Target, a signal protein from Streptosporangium saharense (possibly one domain of it): MSPRSALSLLLALGLVTGCGTGASEPVQGRWWNWAYSGDERTSPVRDTSGRFCARDQPRDVWFLAGTFGGTARRTCAVPQERPIVFPLVNLVAPVVQCRAFMTAAKGGAVLDGQPVTSEHLEDDVVVNRRRSHACGLWVRLHPLSPGTHTLTLQGSSGDFHTNVTYTLVVTPASRA
Binder, the 64-residue starting design and first reference: MASIDELSQDPGLNISKAMGALFYIQKNDVDDEKLREFLKKLKEVPDGTDPKEVYDAARDFFSR

Backbone model:
């Protein structure tokens, strides 16, 4: 048995040992687990002002939330270094229901007066330890410059509508 | 999760009304038998009911 064979096994084990919610998971599942984390009273999805937007944020991206119906105006302090990721409209449901939802899905986002590109994502995910499917229209923003930015996002599918105006206050990383 | 599938597929239950219940049920791992009972009650809630009110009703039902 050669040393190369043993080393190959160790590299494979060391490189792929992710467990559930990690950086290698689809961003859709990561977002839902973030949205569901913590107490309902501090839910970023239910938040009417944005005061809970910083709750349980991961280190590599900054998530923003829509609503589960209706309109909100939120202010959120965001660190400069983080890419920002959010859905315009999204769902966890079986594949067939996700396809129907996405056939009717519409949405858009505007950052500082400029439309931003969204993409349709479909992923198998693990949400609250259950295997599920996730779908939605998603936006990823590069890290924003320090200062105040306005982001509007809206989405719909059928009679489900969500609309959020975010005031994003981006602070320099060296401000401590 | 056939009960969650039933909720998302039910033609007598519009998606806007259902979103509050889905948000609770997917967060909190509810019992399937209680879920079916709750779905019957949810069909009697008016369409257009605020999803936040539906979430609160689900929380009250499943946490008793």
């Amino acid at each position: 048995m050669s040393p190369r064979s043993a080393l190959s096994l160790l590299l494979a084990l060391g490189l792929v040992t992710g467990c559930g919610t990690g950086a290698s998971e689809p961003v859709q599942g990561r977002w839902w687990n973030w949205a569901y984390s913590g107490d309902e009273r501090t839910s970023p999805v239910r938040d009417t002002s944005g005061r809970f937007c910083a709750r349980d944020q991961p280190r590599d991206v900054w998530f923003l939330a829509g609503t589960f119906g209706g309109t909100a105006r939120r202010t959120c302090a965001v660190p400069q270094e983080r890419p920002i990721v959010f859905p315009l409209v999204n769902l966890v449901a079986p594949v067939v229901q996700c396809r129907a939802f996405m056939t009717a899905a519409k949405g858009g986002a505007v950052l500082d007066g400029q439309p931003v590109t969204s993409e349709h994502l479909e992923d198998d995910v693990v949400v609250n330890r259950r295997r599920s499917h996730a779908c939605g229209l998603w936006v990823r923003l590069h890290p924003l410059s320090p200062g105040t930015h306005t982001l509007t996002l809206q989405g719909s599918s059928g009679d489900f509508h969500t609309n959020v105006t975010y005031t994003l206050v981006v602070t320099p990383a060296s401000r401590a | 999760m056939a009960s969650i599938d039933e909720l998302s597929q039910d033609p007598g239950l519009n998606i806007s009304k259902a979103m509050g219940a889905l948000f609770y049920i997917q967060k909190n791992d509810v019992d399937d038998e209680k879920l079916r009972e709750f779905l019957k009650k949810l069909k009697e809630v008016p369409d257009g009911t605020d999803p936040k009110e539906v979430y609160d009703a689900a929380r009250d039902f499943f946490s008793r």

Every structure and every verdict on binding here is predicted by computer, not measured.

Q: The first step makes two mutations in the binder's second helix, I25E + K27Y. I25 only grazes the target's R130. K27 lies against the target's Y36, its side chain hydrogen-bonds to the backbone of the target's Y36 and G38, and its own backbone bonds to the target's N128. Does the pair help?

A: The pair scores below the reference, so the starting design stays. The model doesn't settle on a placement for the new version, so its contacts can't be read. The tyrosine ring may be too bulky beside the target's Y36, but E25 could equally be at fault.

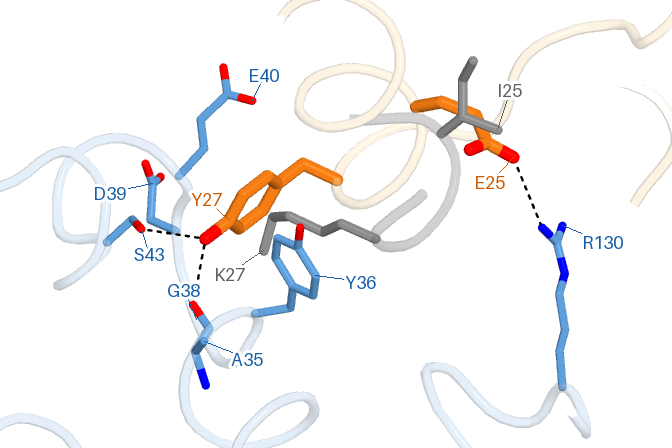
Close-up of K27Y and I25E, with the old side chains in gray, the new ones in orange and the target's A35, Y36, G38, D39, E40, S43 and R130 in blue. Throughout, dashed lines are the polar contacts of just the one model drawn; the text counts only contacts that most of the models share.

Q: The next step returns to K27 with K27A and adds Q9A in the first helix, where Q9 just reaches the target's Q97. Alanine can't make the lysine side chain's hydrogen bonds. What does that cost?

A: Nothing, it seems: this is a predicted gain, and both mutations enter the reference. A27 still rests on the target's Y36 and keeps the backbone bond to N128, A9 sits against Q97, and the binder's F23 now touches the target's R46. The lysine's side-chain bonds are probably dispensable, although Q9A may share the credit.

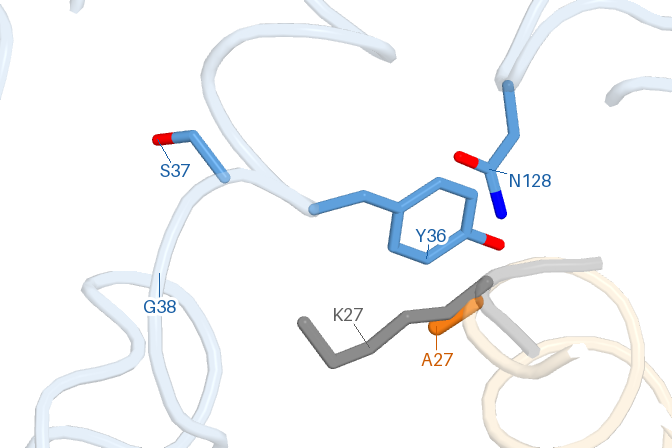
Close-up of K27A, showing the target's Y36, S37, G38 and N128.

Q: Now consider S16G + D56E. S16, in the second helix, lies against the target's D159 and bonds to it through its backbone. D56, in the fourth helix, sits just short of firm contact with the target's R46. Where does this land?

A: It scores level with the reference, which stays unchanged. G16 keeps the backbone bond to D159, and E56 forms a salt bridge with R46. M19 also reaches the target's F68 and F101, while Y55 loses its packing against E40. A backbone bond needs no side chain, which may be why glycine is tolerated here.

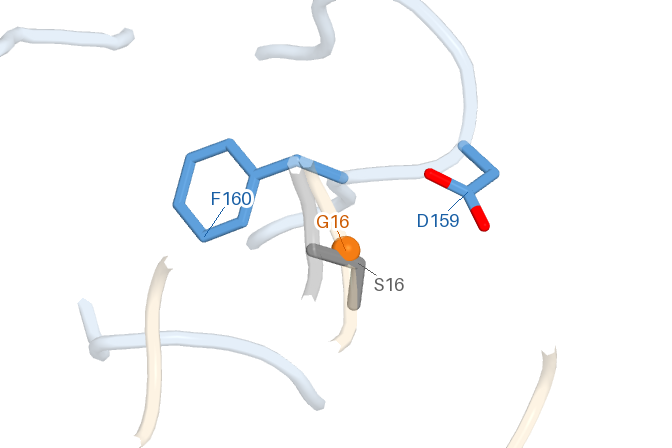
Close-up of S16G, showing the target's D159 and F160.

Q: This step combines D5S + Q26N + A27I. D5, in the first helix, lies against the target's P94. Q26 packs on the target's Y36 and V92, with side-chain bonds to Y36 and to V92's backbone and a backbone bond to N128. A27 rests on Y36. How does the trio do?

A: Predicted affinity is far lower, and the reference holds. No reliable placement emerges, so the new contacts are unknown. Asparagine is shorter than glutamine and may not reach the same partners, but three mutations made together can't be told apart.

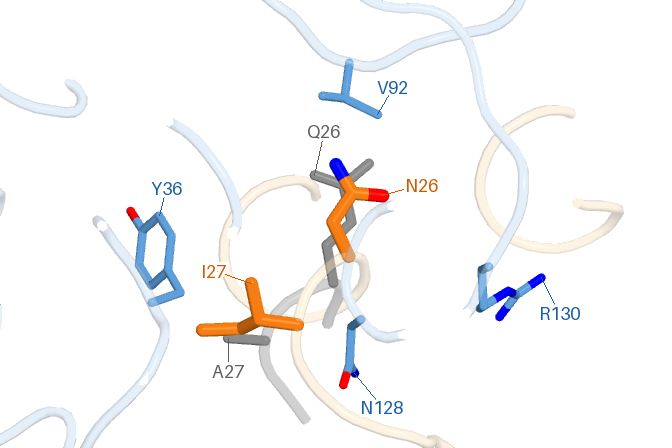
Close-up of Q26N and A27I, showing the target's Y36, V92, N128 and R130.

Q: Next come two aromatic residues, I15F + K52Y. I15, in the second helix, packs against the target's F101 and F160. K52, in the fourth, lies on F68 and its side chain bonds to the backbone of G69. Do the rings improve matters?

A: They bring a predicted loss, and neither is kept. F15 touches F101 and S157 and gains a backbone bond to D159, but leaves F160. Y52 packs on R46 and F68 and bonds to V45's backbone instead of G69's. Elsewhere, Q26 gains a backbone bond to R130 and D56 a salt bridge with R46, while F23 leaves R46. These contacts don't explain the lower score.

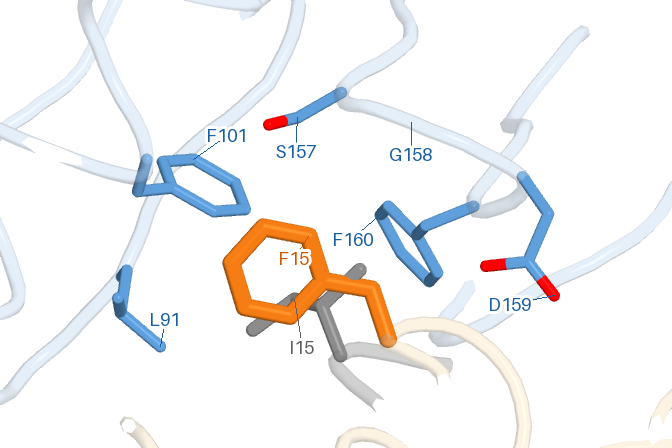
Close-up of I15F, showing the target's L91, F101, S157, G158, D159 and F160.

Q: The following step is I4Q + F23W + K52H. I4, in the first helix, packs on the target's R130. F23, in the second, is surrounded by W32, Y36, V45, R46 and F68 of the target. K52 has the same contacts as before. Is a bigger ring at 23 worthwhile?

A: The trio neither gains nor loses, so the reference doesn't move. W23 covers W31, W32, A35, Y36, V45 and F68 but not R46. H52 keeps both of the lysine's contacts, Q4 only brushes R130, and D56 pairs with R46. One aromatic residue replacing another probably preserves much of this surface.

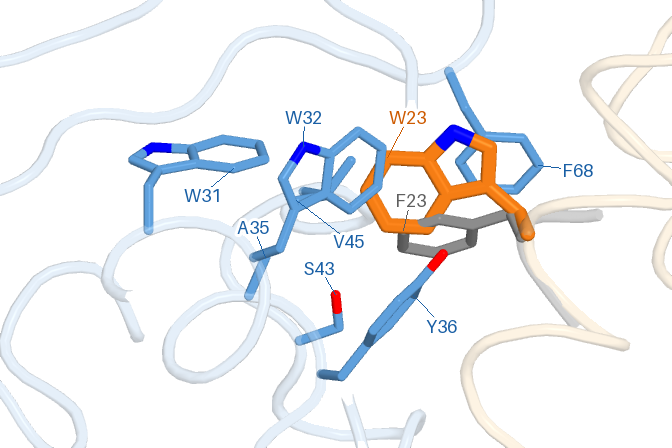
Close-up of F23W, showing the target's W31, W32, A35, Y36, S43, V45 and F68.

Q: Here the mutations are I4V + Y55E. I4 still packs on the target's R130. Y55, in the fourth helix, lies across E40, R46 and F68 of the target and hydrogen-bonds to E40. What does an acid do in that spot?

A: The design scores far below the reference, and both mutations are dropped. Its placement is too uncertain to read contacts. A negative charge at 55 would probably be repelled by the target's E40, though I4V can't be cleared of blame.

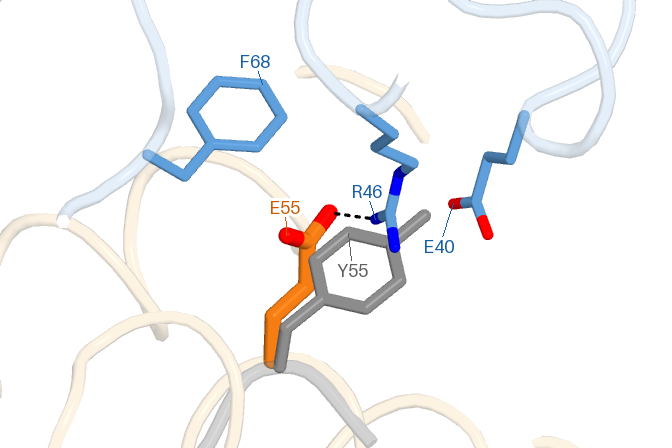
Close-up of Y55E, showing the target's E40, R46 and F68.

Q: What about the opposite charge at 55? This step is I15M + S16R + Y55R. I15 packs on the target's F101 and F160, S16 is bonded to D159 through its backbone, and Y55 has the contacts just described.

A: Again there is a large predicted loss, with no dependable placement, and the reference remains. Arginine at 55 gives up the tyrosine's ring beside F68, which may matter, but changes at 15 and 16 cloud the picture.

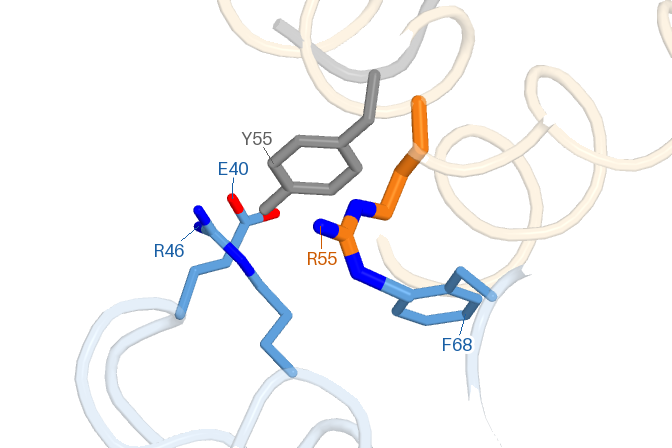
Close-up of Y55R, showing the target's E40, R46 and F68.

Q: A gentler change at 55 comes with two others: D5G + A27S + Y55F. D5 rests on the target's P94 and A27 on Y36, with a backbone bond to N128. Phenylalanine keeps the ring of Y55 but not its hydroxyl. Is the ring enough?

A: Not in this company: predicted affinity is much lower, and nothing is carried forward. F55 still packs on E40, R46 and F68 but loses the bond to E40. S27 touches Y36 without the bond to N128, G5 barely meets P94 and Q97, and Q26 loses both its packing on V92 and its bond to V92's backbone. Losing several hydrogen bonds at once is a plausible cause.

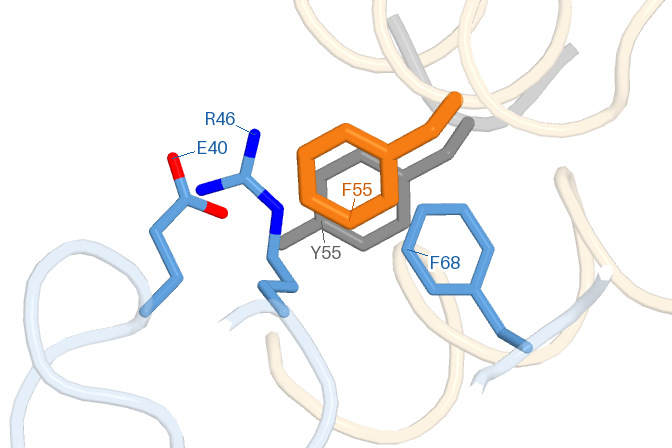
Close-up of Y55F, showing the target's E40, R46 and F68.

Q: This step tests A9S + D47E + R59V. A9 sits against the target's Q97. D47, in a loop, has no lasting contact with the target. R59, in the fourth helix, forms a salt bridge with E40 and lies near the like-charged R46. How does the design respond?

A: It falls far below the reference, which is retained, and the model gives no trustworthy placement. Valine has no charge to pair with the target's E40, a likely part of the problem, though the other two mutations aren't ruled out.

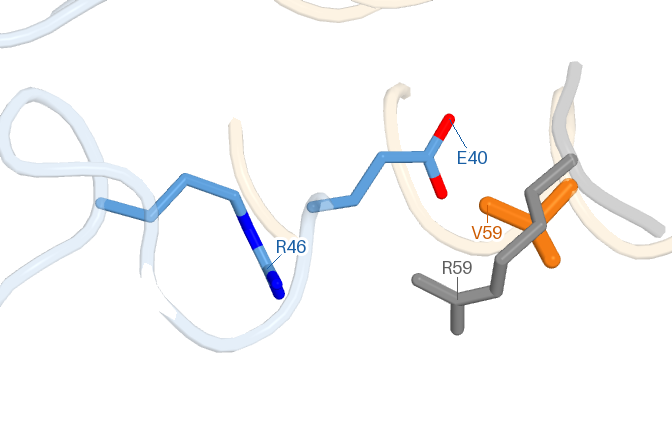
Close-up of R59V, showing the target's E40 and R46.

Q: Now I15Q + G20P + E33D. I15 packs on the target's F101 and F160, G20 in the same helix hardly touches F68, and E33 in the third helix meets nothing on the target. Can a polar residue serve at 15?

A: Here it can: the trio scores above the reference and becomes the new one. Q15 still packs on F101 and F160 and adds a backbone bond to D159. P20 packs on F68, and D33 touches nothing. N14 now packs on D159 and M19 on F101, while F23 leaves R46 and K52 leaves F68. Proline's extra nonpolar surface beside F68 may contribute, but the gain belongs to the set.

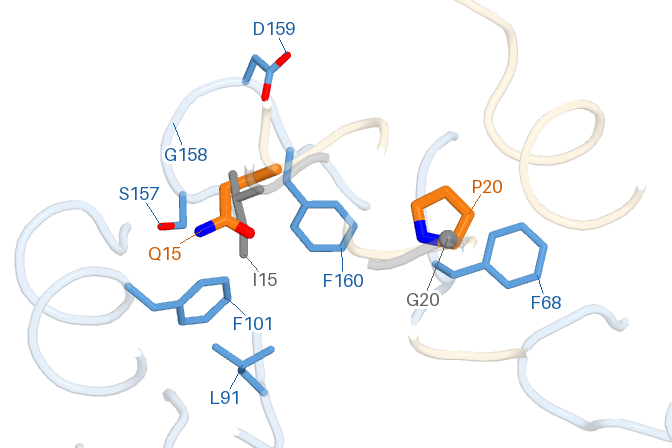
Close-up of I15Q and G20P, showing the target's F68, L91, F101, S157, G158, D159 and F160.

Q: From this reference, the step is Y24H + A27W + Y55Q. Y24, in the second helix, just grazes the target's E40. A27 packs on Y36. Y55 packs on R46 and F68 and bonds to E40. What follows?

A: A large predicted loss follows, and the reference is kept. The placement is unclear, so no new contacts can be described. Tryptophan is much larger than alanine and may not fit at 27, but losing the ring at 55 could matter as much.

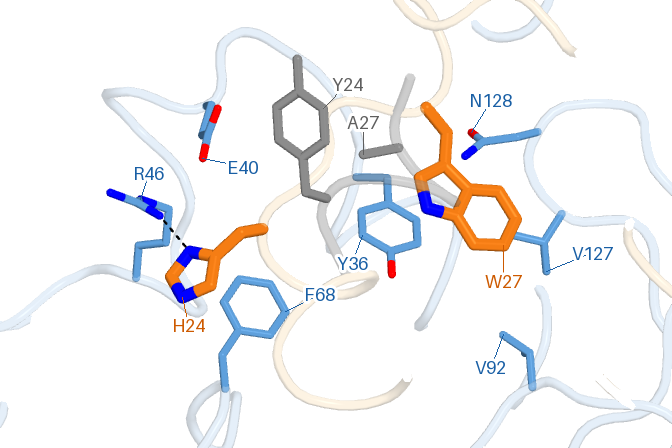
Close-up of A27W and Y24H, showing the target's Y36, E40, R46, F68, V92, V127 and N128.

Q: Position 27 can also shrink. The step is L7I + I25L + A27G, where L7 in the first helix and I25 in the second have no steady contact with the target. What does removing A27's side chain do?

A: Predicted affinity is higher, and all three mutations are carried forward. G27 barely touches Y36 and N128. Nearby, F23 gains a backbone bond to Y36 and D29 a salt bridge with R129, while Q26 loses its bond to Y36. Position 27 seems to need little side chain, though the gain can't be assigned to it alone.

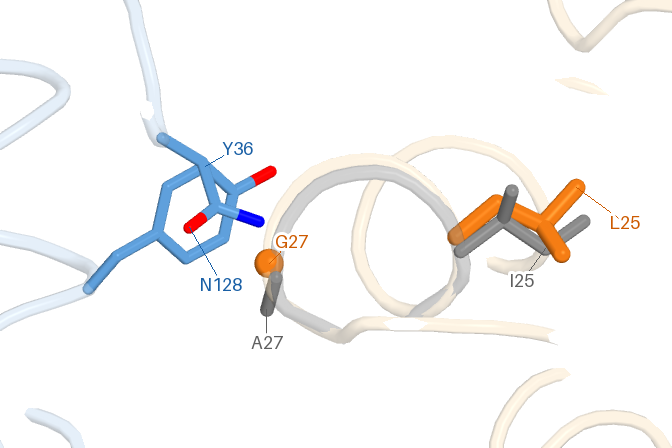
Close-up of A27G and I25L, showing the target's Y36 and N128.

Q: Next is S8I + G27T. S8, in the first helix, packs on the target's Q97, and G27 makes only slight contact. Both newcomers are larger. Does more contact mean a better score?

A: No, this pair scores below the reference and is set aside. I8 reaches A93, P94 and Q97, and T27 packs on W32 and Y36. S16 gains a side-chain bond to D159's backbone, N28 a backbone bond to N128, and F23 reaches F160. Against that, A9 leaves Q97, N14 no longer packs on D159, and Q15 loses its backbone bond there. Those losses may outweigh the additions.

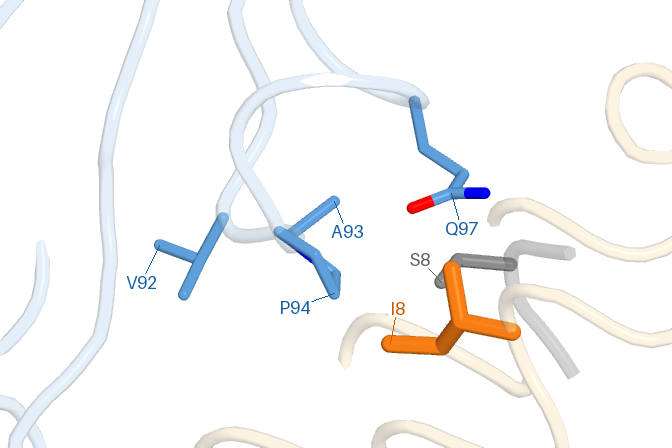
Close-up of S8I, showing the target's V92, A93, P94 and Q97.

Q: The step Q26L + D60E follows. Q26 packs on the target's Y36 and V92, its side chain bonds to V92's backbone, and its backbone bonds to N128. D60, in the fourth helix, touches nothing on the target. Can leucine stand in?

A: The result is a predicted loss, so Q26 and D60 stay. L26 packs on W32 and Y36 but loses V92 and N128, and E60 is still without contact. S8 moves from Q97 to A93, and F23 trades W32 for A35 and loses its backbone bond to Y36. Leucine's side chain can't hydrogen-bond, a likely reason for the drop.

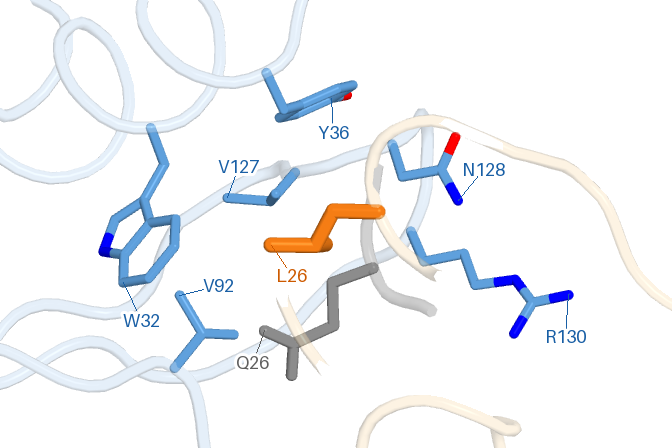
Close-up of Q26L, showing the target's W32, Y36, V92, V127, N128 and R130.

Q: Three neighbours in the second helix change in M19A + Q26I + G27L. M19 packs on the target's L91, F101 and F160, while Q26 and G27 are as before. How does this reshaped face perform?

A: It scores far below the reference, which stands. A19 keeps only F160. I26 packs on Y36 and retains the backbone bond to N128, but not V92. L27 covers Y36 and E40. F23 touches R46 but loses W32 and its bond to Y36, and S8 leaves Q97. Alanine is probably too small to fill the methionine's place, but the three effects are mixed.

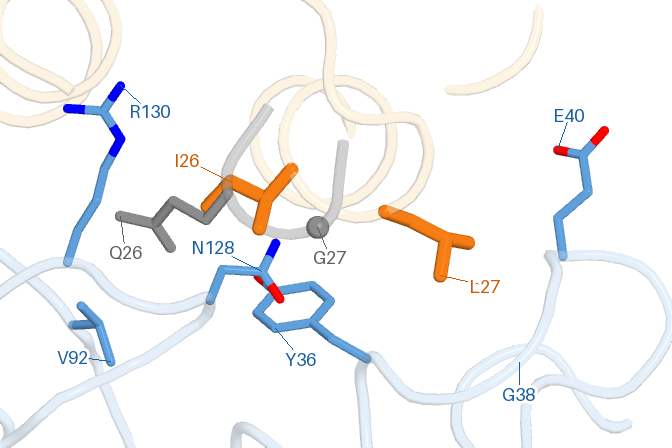
Close-up of Q26I and G27L, showing the target's Y36, G38, E40, V92, N128 and R130.

Q: Larger side chains arrive in M19L + Q26W + Y55W. M19 covers L91, F101 and F160, Q26 holds V92 and N128, and Y55 packs on R46 and F68 with a bond to E40. What is the net effect?

A: There is no clear change, so the reference is left alone. L19 keeps all the methionine's contacts. W26 keeps the bonds to V92 and N128 and spreads over Y36, V92, V127, R130 and S132. W55 bonds to E40 and packs on E40, V45, R46 and F68. K52 regains F68, but D56 comes near the like-charged E40, Q15 leaves F160, P20 leaves F68 and F23 leaves Y36. Tryptophan, unlike leucine, can still hydrogen-bond from 26, which may help it hold level.

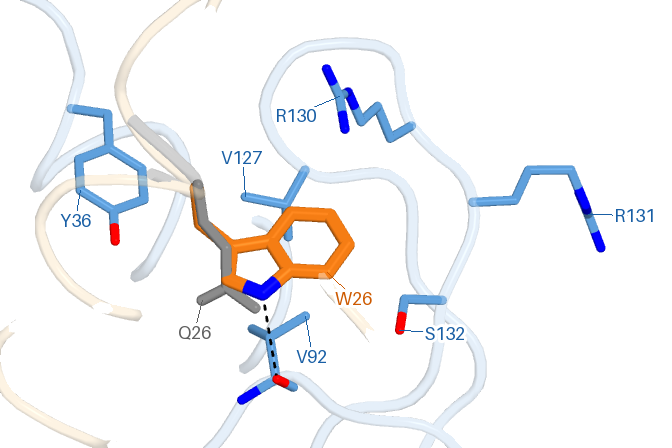
Close-up of Q26W, showing the target's Y36, V92, V127, R130, R131 and S132.

Q: Consider S3A + F23G + G27A. S3, in the first helix, makes no steady contact. F23 packs on the target's W32, Y36, V45 and F68 and has a backbone bond to Y36. G27 barely touches the target. Can the design spare the ring at 23?

A: Apparently so: this is a predicted gain, and the trio joins the reference. G23 keeps only its backbone bond to Y36, A27 packs on Y36 again, and I4 packs on R130. P51 leaves F68, and Y55 loses its bond to E40. With so much contact given up, the contacts alone don't explain the improvement.

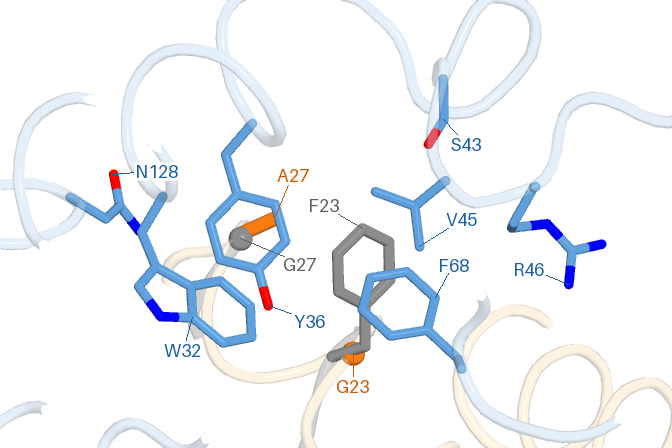
Close-up of F23G and G27A, showing the target's W32, Y36, S43, V45, R46, F68 and N128.

Q: S16G returns, now with S8A. S8 packs on the target's Q97. S16 packs on D159 and bonds to it through both backbone and side chain. Is glycine as acceptable here as it was earlier?

A: This time the pair scores below the reference, and neither mutation is kept. A8 still packs on Q97, and G16 retains only the backbone bond to D159. Q15 leaves F160 and Q26 no longer packs on V92. Losing the serine's side-chain bond may contribute, but S8A is mixed in with it.

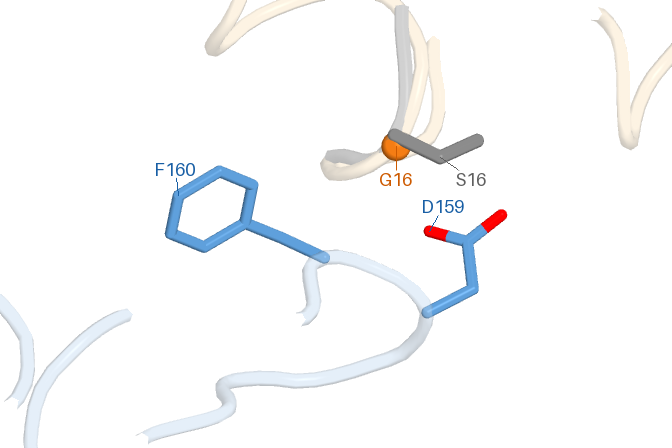
Close-up of S16G on the later reference, showing the target's D159 and F160.

The overall best is the design that gained S3A + F23G + G27A. It also carries L7I, Q9A, I15Q, G20P, I25L and E33D, and scores far above the start.

Final binder: MAAIDEISADPGLNQSKAMPALGYLQANDVDDDKLREFLKKLKEVPDGTDPKEVYDAARDFFSR

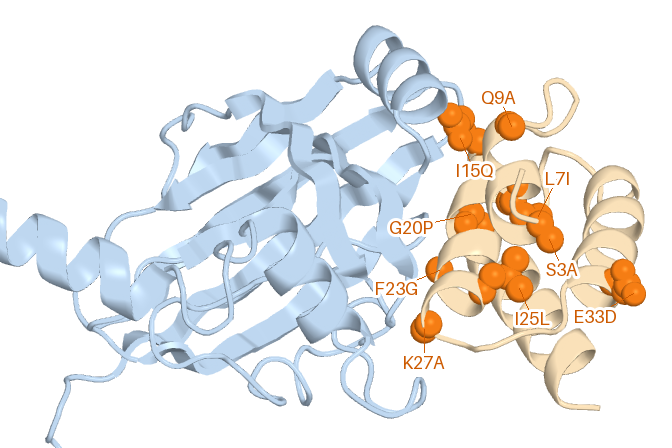
The whole final complex, with the target in pale blue, the binder in pale orange and the side chains that differ from the start as orange spheres.

What does this target want from a binder? The predictions favor a second helix that carries most of the interface. Position 27, beside the target's Y36, suits alanine or glycine; every larger residue tried there came in a step that lost ground, as did serine, though always with other mutations. Position 26 favors a side chain that can bond to V92's backbone: glutamine does, tryptophan holds level, and leucine and isoleucine lose that bond. Position 19 favors a long nonpolar residue, methionine or leucine, over L91, F101 and F160. Glutamine at 15 and proline at 20 belong to a step that gained, while phenylalanine and methionine at 15 belong to steps that lost. Serine at 16 is the safer choice near D159, since glycine gave mixed results and arginine appeared in a large loss. A large ring at 23 looks unnecessary.

On the fourth helix, position 55 favors tyrosine, or perhaps tryptophan, over E40, R46 and F68. Glutamate, arginine, glutamine and even phenylalanine all came with large losses, never alone. An acid at 56 suits R46, and arginine at 59 suits E40. On the first helix, the predictions favor keeping D5 near P94 and R130, S8 against Q97, and a small alanine at 9. Above all, avoid judging a mutation by added contact alone: several steps here gain contacts and still score lower.